The target is a glutaredoxin-like protein from Pleosporales.

Target sequence: MFRATSRLLECQVTFFTRSTCGLCDTAKAVVQNVNKTRPLQYQEINVMEPGQEKWKEVYEFDTPVVHIDKASASETTTSSLKLMHRFKEEEVTKLMDEAERS

Starting antibody Fv, numbered sequentially along each chain: VH: EVQLVQSGAEVKKPGSSVKVSCKASGGSSSIYAFSWVRQAPGQGLEWMGGIIRLFDTINYAQKFQGRVTITADESTSTAYMELSSLRSEDTAVYYCARTSLEGFLIVSWGQGTLVTVSS VL: NFMLTQPHSVSESPGKTVTISCTRSSGSIGDNDVYWYQQRPGSAPTTVIYRYDERPSGVPDRFSGSIDSSSNSASLTISGLKTEDEADYYCQSSDSSTGDVVFGGGTKLTVL

Predicted structure:
């Protein structure tokens, strides 16, 4: 299938992880599977890395967390649509739909 | 680092109420979840309930339902627990706790507040 | 609603290994996370294990956690015991569908 790259139309999905995170592989696979059929802009933040102290303070014990923002969002914030810990593909696509309507 | 400082010890009569405060400082306390856990002398930890700010949810342990009220004031970064109809068996150290965002893991604990219920 | 059952006490010599069990009365131990807290006398508890087998930063790797689905239990294992490990240990789990949080009764560890 031909698909023009359009970062301006694709939801921004930020995946928050940490170095020792038993649930993170499963949750990442969910996001990756959604991306196979519904393109998204993927970025990943390891909350334990230097420079991520803002996110470590908030999410160190809550990873995995995924934020879903509309394509035009300038940054991700704690007010972003989110899913935590254990979630399914349909929950991700539902929030992507919600982000696109806002 | 978020630090939790609780109000001081209290002596109460049976039938009265107590309201314990827990002020969070450091970090962004407006998005945190808080729980209250008590420990009677020589006894174990007992969860009383919690407030999850991210989801606007308050959960109470069944044992305390109807007697406990948990609130939070975001502008002062302070959580409160009020326990009514006090009995002598309510004598305990009351801990506030900062939790993970879904409310189950306790990340940090306040210093505890001793509440003594006696006539 | 469910209970978590722990032994009242365990003891072991310095340098040895101890295991503290935590058995869940109903619902599967593996369907919810398990947390472990250490409480020294006169102090508030601190977290030593979360999500049944993960350690917070600063907790020594001689602390480990596990679950056993066949016995519906979690375990805290402390190897290379030190006298500073003498404390009360509490397991905790939850029912995410109701928001209930339950602590085990606690286990007093004595290091002889």
């Amino acid at each position: 299938m031909f698909r023009a790259t359009s970062r301006l139309l694709e939801c921004q999905v930020t995946f928050f992880t940490r170095s020792t995170c038993g649930l993170c592989d499963t949750a990442k696979a969910v996001v990756q599977n959604v991306n196979k059929t519904r393109p998204l802009q993927y970025q990943e933040i390891n909350v334990m890395e230097p420079g991520q102290e803002k996110w470590k303070e908030v999410y160190e014990f809550d990873t995995p967390v995924v934020h879903i923002d509309k394509a035009s969002a300038s940054e991700t914030t704690t007010s972003s649509l989110k899913l935590m810990h254990r979630f399914k593909e349909e929950e991700v696509t539902k929030l992507m739909d919600e982000a696109e309507r806002s | 680092e978020v630090q939790l400082v609780q109000s001081g010890a209290e002596v109460k009569k049976p039938g009265s109420s107590v309201k314990v405060s827990c002020k969070a400082s450091g970090g962004s306390s407006s998005i945190y979840a808080f729980s209250w856990v008590r420990q009677a002398p020589g006894q174990g930890l007992e969860w009383m309930g919690g407030i999850i700010r991210l989801f606007d949810t308050i959960n109470y342990a069944q044992k305390f339902q109807g007697r406990v009220t948990i609130t939070a004031d975001e502008s002062t970064s302070t959580a409160y627990m009020e326990l009514s109809s006090l009995r002598s068996e309510d004598t305990a150290v009351y801990y506030c706790a900062r939790t993970s965002l879904e409310g189950f893991l306790i990340v940090s604990w306040g210093q505890g507040t001793l509440v003594t219920v006696s006539s | 609603n469910f209970m978590l059952t722990q032994p009242h006490s365990v003891s072991e010599s310095p340098g040895k290994t101890v295991t503290i069990s935590c058995t869940r009365s109903s619902g599967s131990i593996g369907d919810n996370d398990v947390y472990w807290y250490q409480q020294r006398p006169g102090s508030a508890p601190t977290t030593v294990i979360y999500r049944y087998d993960e350690r917070p930063s600063g907790v020594p790797d001689r602390f480990s956690g596990s679950i056993d689905s066949s016995s519906n239990s979690a375990s805290l294992t402390i190897s290379g015991l030190k006298t500073e490990d003498e404390a009360d240990y509490y397991c905790q789990s939850s029912d995410s569908s109701t928001g209930d949080v339950v602590f085990g009764g606690g286990t007093k560890l004595t290091v002889l």

All structures and binding effects described here are inferred by computation, not observed in experiments.

The first mutant is heavy-chain E102D, in CDR-H3, where the glutamate hydrogen-bonds to target H85 and packs against it. Computed against the starting design, the change is positive for binding. The aspartate keeps both interactions despite sitting near the like charge of target D62, and heavy-chain F55 gains a contact with target M84. The shorter side chain may let the binder settle closer. This mutant becomes the current lead.

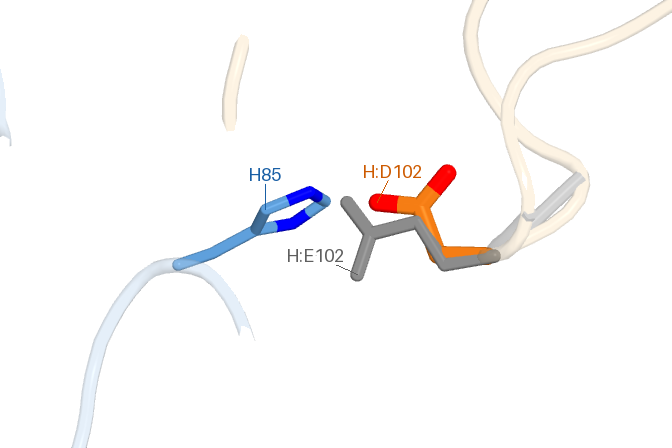
Heavy-chain E102D beside target H85, with the old side chain gray, the new one orange and target residues blue. These views use one predicted model apiece and draw its polar contacts as dashes; the text goes by what most predictions agree on, which may be fewer bonds.

Next comes heavy-chain S28K + heavy-chain S100I + light-chain Y52F. S28 hydrogen-bonds and packs with target E57, S100 grazes target F61 and D62, and Y52 just reaches target R86. With these mutations, the binder is expected to bind far less tightly. No reliable bound structure emerges, so I have no new contacts to read and cannot divide the blame.

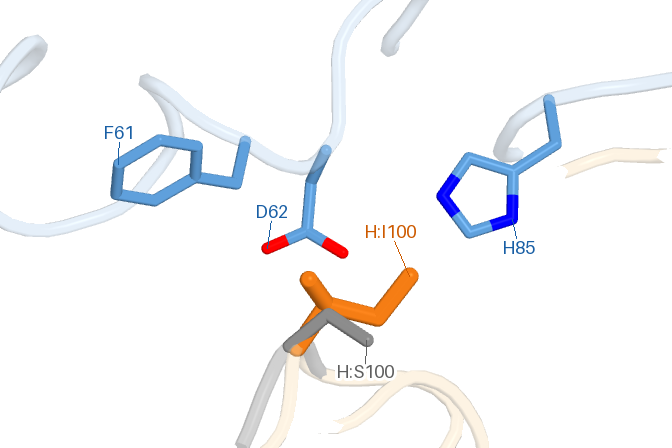
Heavy-chain S100I with target F61, D62 and H85.

Heavy-chain S28T alone adds a methyl group to that CDR-H1 serine against target E57. I'd call it neutral for predicted binding, and the current lead stays. Threonine keeps the hydrogen bond but loses the packing, which suggests that the packing is worth little.

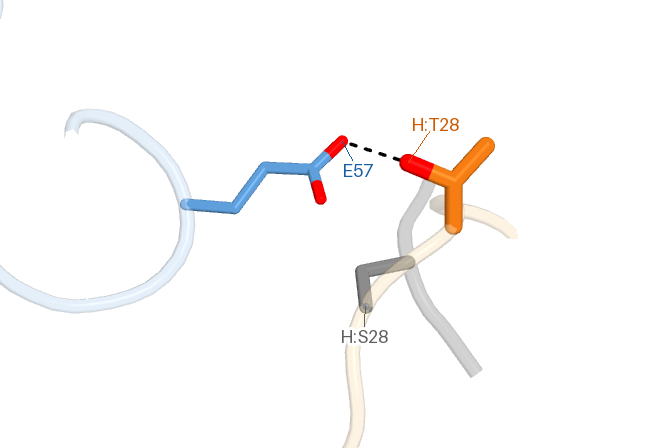
Heavy-chain S28T next to target E57.

In CDR-H2, heavy-chain F55I replaces a ring that lies against target K82 and M84. If this mutation were made, binding would probably be compromised. Isoleucine finds no lasting contact with the target. It is still hydrophobic, but likely lacks the reach and flat face needed to cover those flexible side chains. The phenylalanine is retained.

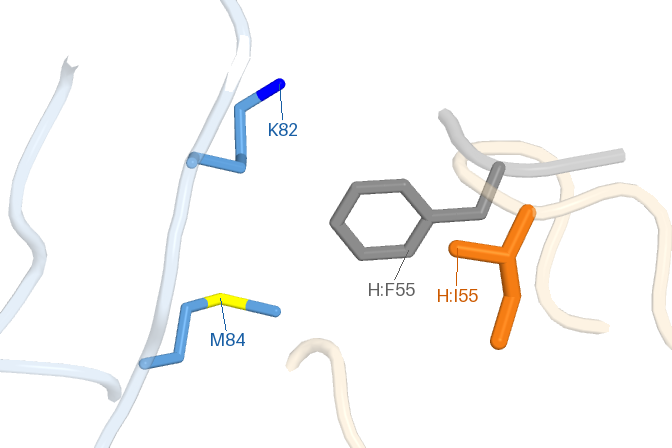
Heavy-chain F55I with target K82 and M84.

Heavy-chain L101H changes a CDR-H3 leucine that nestles among target Y59, D62 and M84 and hydrogen-bonds to D62 through its backbone. The prediction for this mutant is favorable. Histidine preserves all of that and adds a hydrogen bond to the backbone of target V58. That bond plausibly outweighs two losses elsewhere: heavy-chain Y32 leaves target V58, and light-chain E54 releases the backbone of target G22. L101H joins E102D in the current lead.

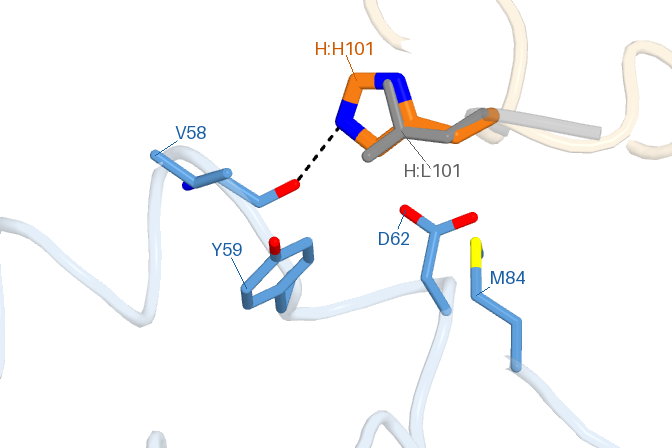
Heavy-chain L101H among target V58, Y59, D62 and M84.

Heavy-chain Y32R + S100Y alters two residues with only glancing contacts, Y32 with target E57 and S100 with target F61 and D62. Relative to the current lead, the computed effect on binding is strongly negative. The binder can no longer be placed with confidence. Both mutants that have enlarged heavy-chain S100 have fared this way, so I suspect crowding, though neither isolates it.

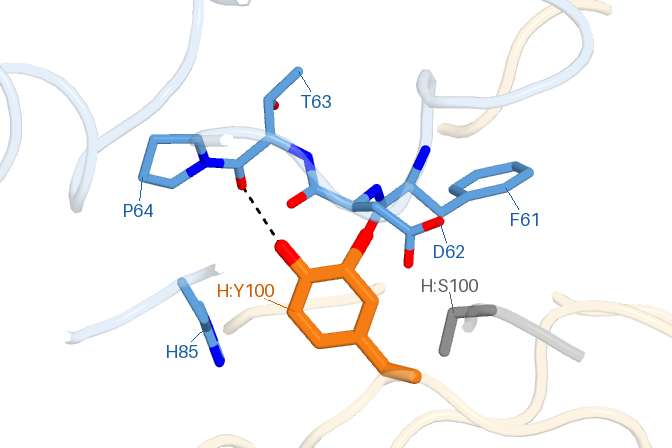
Heavy-chain S100Y with target F61, D62, T63, P64 and H85.

The next mutant is heavy-chain S28T + light-chain G30R + light-chain Y50N. In the current lead, S28 bonds to target E57 through its backbone, G30 in CDR-L1 has no stable partner, and the framework residue Y50 rests on target F61. With this combination, the binder is expected to bind more tightly. T28 holds target E57 through both backbone and side chain, while neither new light-chain residue makes a steady contact. Nearby, heavy-chain S29 gains packing and a backbone hydrogen bond with target E57, and heavy-chain I31 meets target T78. A better-seated CDR-H1 could explain the gain, but S28T alone was neutral earlier, so no single mutation earns the credit. All three are carried forward.

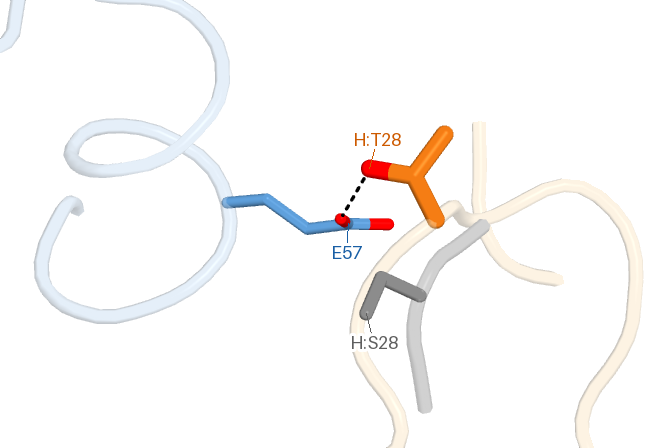
Heavy-chain S28T and target E57.

Heavy-chain S29Y + S100N + V107E changes the serine newly engaged with target E57, the serine skimming target F61 and D62, and a valine packed against F61. I'd call this a heavy loss for predicted binding. Yet the contacts look richer: Y29 keeps its hold on target E57 and reaches V58, N100 packs against target F61 and bonds to its backbone, and E107 still touches F61, although heavy-chain I31 loses target T78. Pressing a carboxylate against a phenyl ring may cost more in lost hydration than the new contacts repay, and position 100 has grown again. The current lead stands.

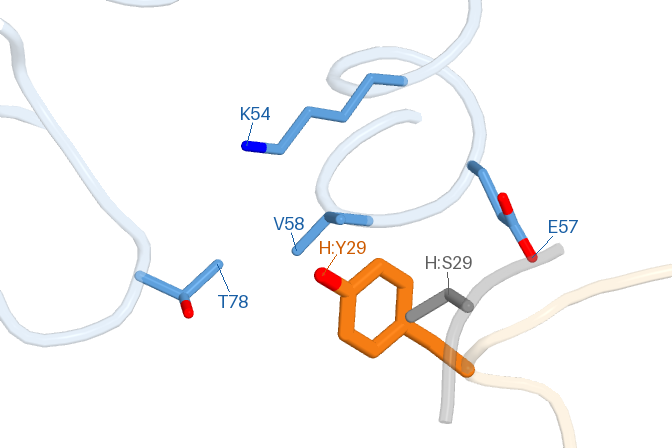
Heavy-chain S29Y with target K54, E57, V58 and T78.

Heavy-chain T28S + H101S reverts the threonine bonded to target E57 and shrinks the histidine lying against target Y59, D62 and M84. If these mutations were made, binding would probably improve. S28 now only brushes target E57, and S101 gives up the packing but keeps the hydrogen bonds to target V58 and D62. Elsewhere in the heavy chain, L54 gains target M84, S100 settles on target F61, and the D102 backbone bonds to target D62. In exchange, S29 loses its bond to target E57, I31 leaves target T78, and F55 leaves target K82. My guess is that a small polar residue at 101 lets CDR-H3 sit closer, though the two mutations are not separated here. This becomes the current lead.

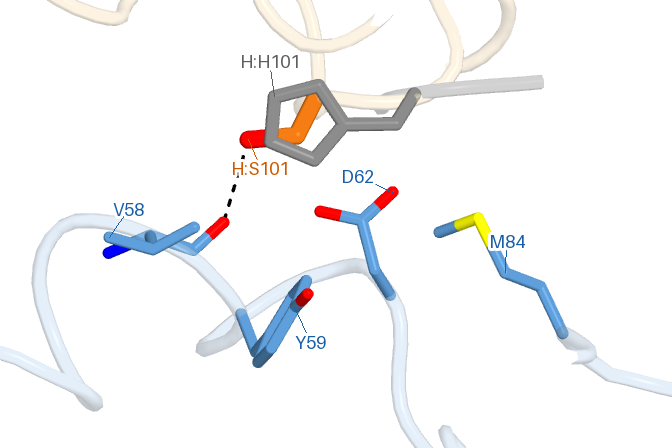
Heavy-chain H101S among target V58, Y59, D62 and M84.

Heavy-chain D102Y replaces the aspartate that hydrogen-bonds to target H85, touches M84 and makes a backbone bond to D62. The predicted effect is unfavorable. Tyrosine keeps the backbone bond and lies against target M84 and H85, but the H85 hydrogen bond goes, and heavy-chain L54 slips off M84. A compact partner for the histidine seems to matter more than relieving the charge repulsion with target D62, so the aspartate stays.

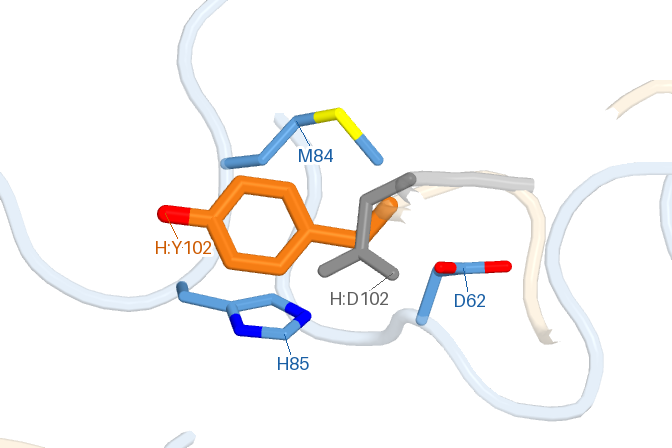
Heavy-chain D102Y with target D62, M84 and H85.

Heavy-chain F55I returns, now in a background where the ring packs only against target M84. Computed against the current lead, it is strongly negative for binding. Isoleucine again fails to engage, and heavy-chain L105 also loses target F61. The phenylalanine may therefore help set the orientation of the whole binder.

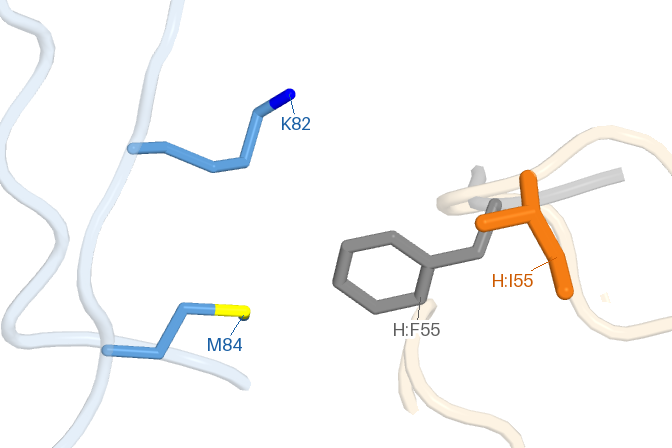
Heavy-chain F55I beside target K82 and M84.

Heavy-chain L105H swaps a CDR-H3 leucine that leans on target F61. With histidine there, the binder is expected to bind about as tightly. The imidazole still packs against F61, so either shape appears acceptable. A backbone hydrogen bond that light-chain R30 makes to target R86 in the current lead disappears without evident cost. The mutation is not adopted.

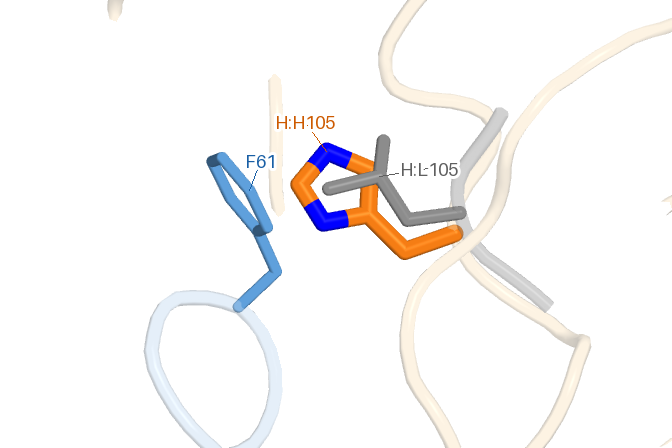
Heavy-chain L105H against target F61.

Heavy-chain I31F enlarges a CDR-H1 residue that by now has no persistent contact with the target. I'd call it neutral for modelled binding. Phenylalanine finds no partner either, presumably because this position lies outside the working interface, and the current lead is unchanged.

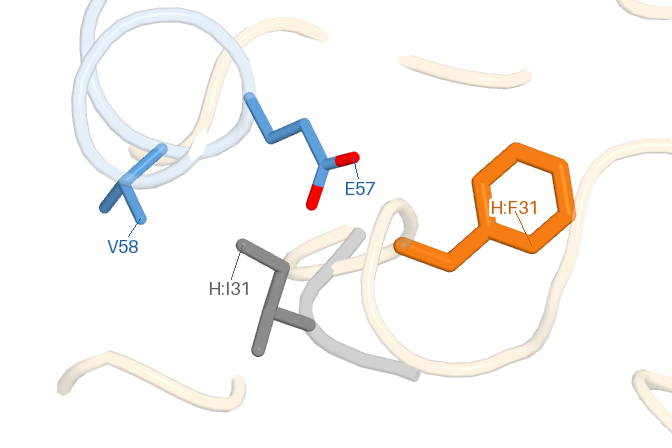
Heavy-chain I31F with target E57 and V58.

Heavy-chain S100K + S101K replaces the serine resting on target F61 and the serine bonded to target V58 and D62. If both mutations were made, binding would probably be severely compromised. The model offers no trustworthy complex to inspect. Lysines might seem a good match for the acidic target D62, but I suspect there is no room for such long, charged chains where the loop backbone meets the target.

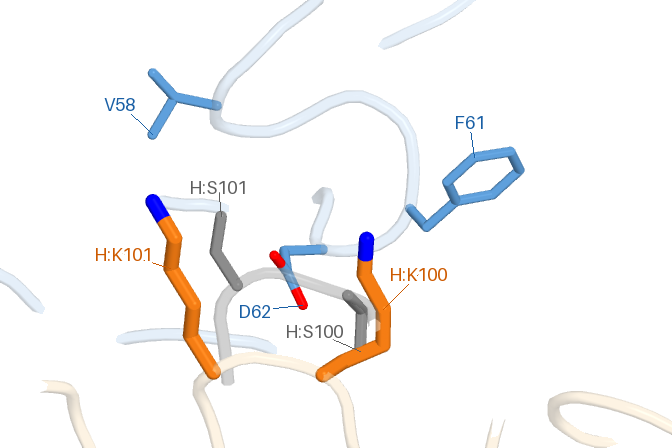
Heavy-chain S100K + S101K with target V58, F61 and D62.

Heavy-chain S28H revisits the serine at the edge of target E57. The prediction is essentially no effect, and serine stays. Histidine makes the same faint contact, as I would expect of a position that is now largely exposed to solvent.

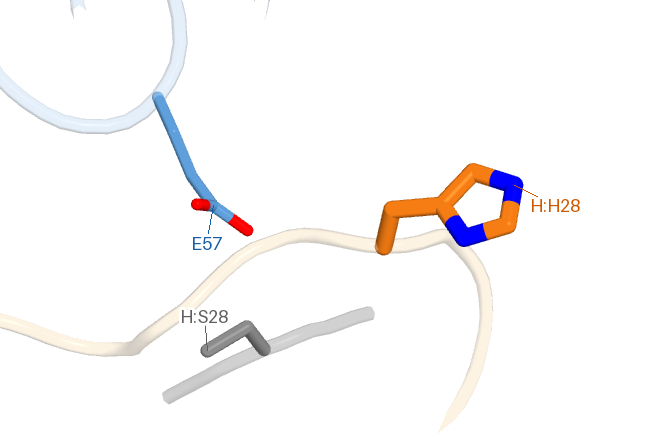
Heavy-chain S28H near target E57, with the old binder laid onto the new pose.

Heavy-chain L54E + S101H changes a CDR-H2 leucine packed against target T78, K82 and M84, along with the serine bonded to target V58 and D62. Compared with the current lead, the computed result is strongly negative for binding. E54 forms a salt bridge with target K82 but abandons T78 and M84. H101 packs among target V58, Y59, D62 and M84 and hydrogen-bonds to D62, without the bond to V58. Heavy-chain F55 loses target M84, heavy-chain S100 loses target F61, and heavy-chain D102 trades its backbone bond to target D62 for packing on H85. Either mutation could be responsible, but the salt bridge apparently cannot pay for disturbing both loops.

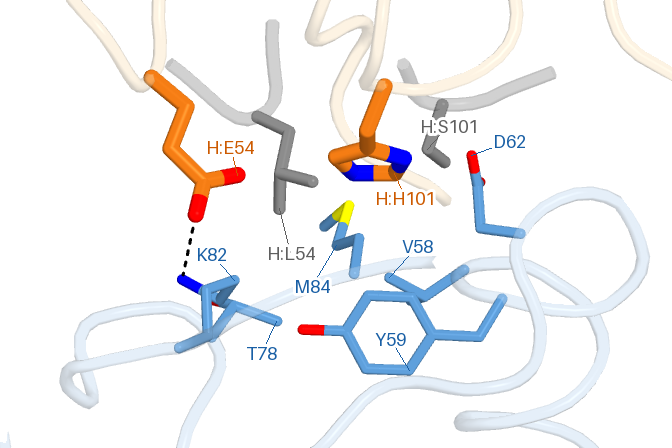
Heavy-chain L54E + S101H with target V58, Y59, D62, T78, K82 and M84.

Heavy-chain S28K + L54I alters the serine grazing target E57 and the same leucine on target T78, K82 and M84. With this pair, the binder is expected to bind about as tightly, and the current lead is kept. K28 packs against target E57 without forming a salt bridge. I54 holds only target M84, while heavy-chain F55 picks up K82, which may compensate.

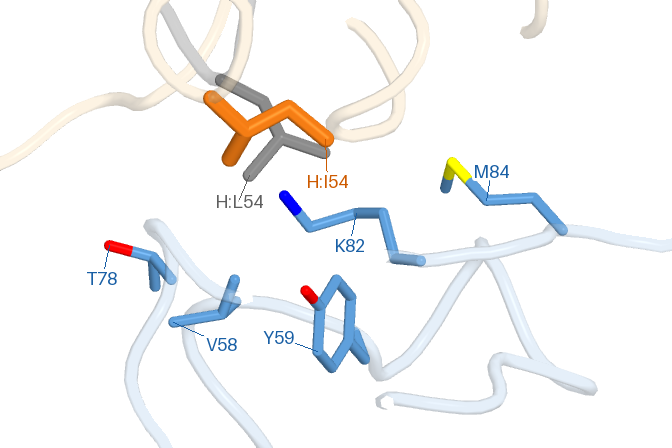
Heavy-chain L54I with target V58, Y59, T78, K82 and M84.

The best design overall is the one produced by heavy-chain T28S + H101S. It differs from the start by heavy-chain L101S + E102D and light-chain G30R + Y50N, and is predicted to bind far better, with a confidently modelled interface.

Final sequence: VH: EVQLVQSGAEVKKPGSSVKVSCKASGGSSSIYAFSWVRQAPGQGLEWMGGIIRLFDTINYAQKFQGRVTITADESTSTAYMELSSLRSEDTAVYYCARTSSDGFLIVSWGQGTLVTVSS VL: NFMLTQPHSVSESPGKTVTISCTRSSGSIRDNDVYWYQQRPGSAPTTVINRYDERPSGVPDRFSGSIDSSSNSASLTISGLKTEDEADYYCQSSDSSTGDVVFGGGTKLTVL

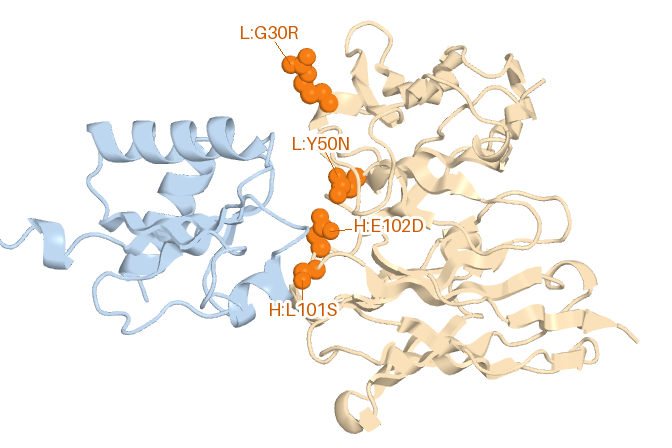
The whole final complex, with the target pale blue, the binder pale orange and side chains that differ from the start as orange spheres.

Against this target, the predictions favor a compact, polar stretch in CDR-H3. Heavy-chain S100 fits against target F61, heavy-chain S101 hydrogen-bonds to target D62 and the V58 backbone, and heavy-chain D102 bonds to target D62 and H85. Around that stretch they favor hydrophobic cover: an aliphatic residue at heavy-chain 54 and phenylalanine at 55 over target M84, and heavy-chain L105 and V107 on target F61, with histidine tolerated at 105.

The light chain supplies charged partners, although these were never varied. Light-chain D33 pairs with target R86, light-chain E54 pairs with target R18, and light-chain R51 lies against target L23 while bonding to H85 and the backbone of F61 and T63.

Heavy-chain positions 28 and 31 appear permissive, with little to gain from single changes. The predictions disfavor isoleucine at heavy-chain 55 and tyrosine at 102. On the less direct evidence of combined mutations, they also argue against enlarging heavy-chain S100, putting lysine at 101, or placing an acid at 54 or 107, even when it brings a new salt bridge.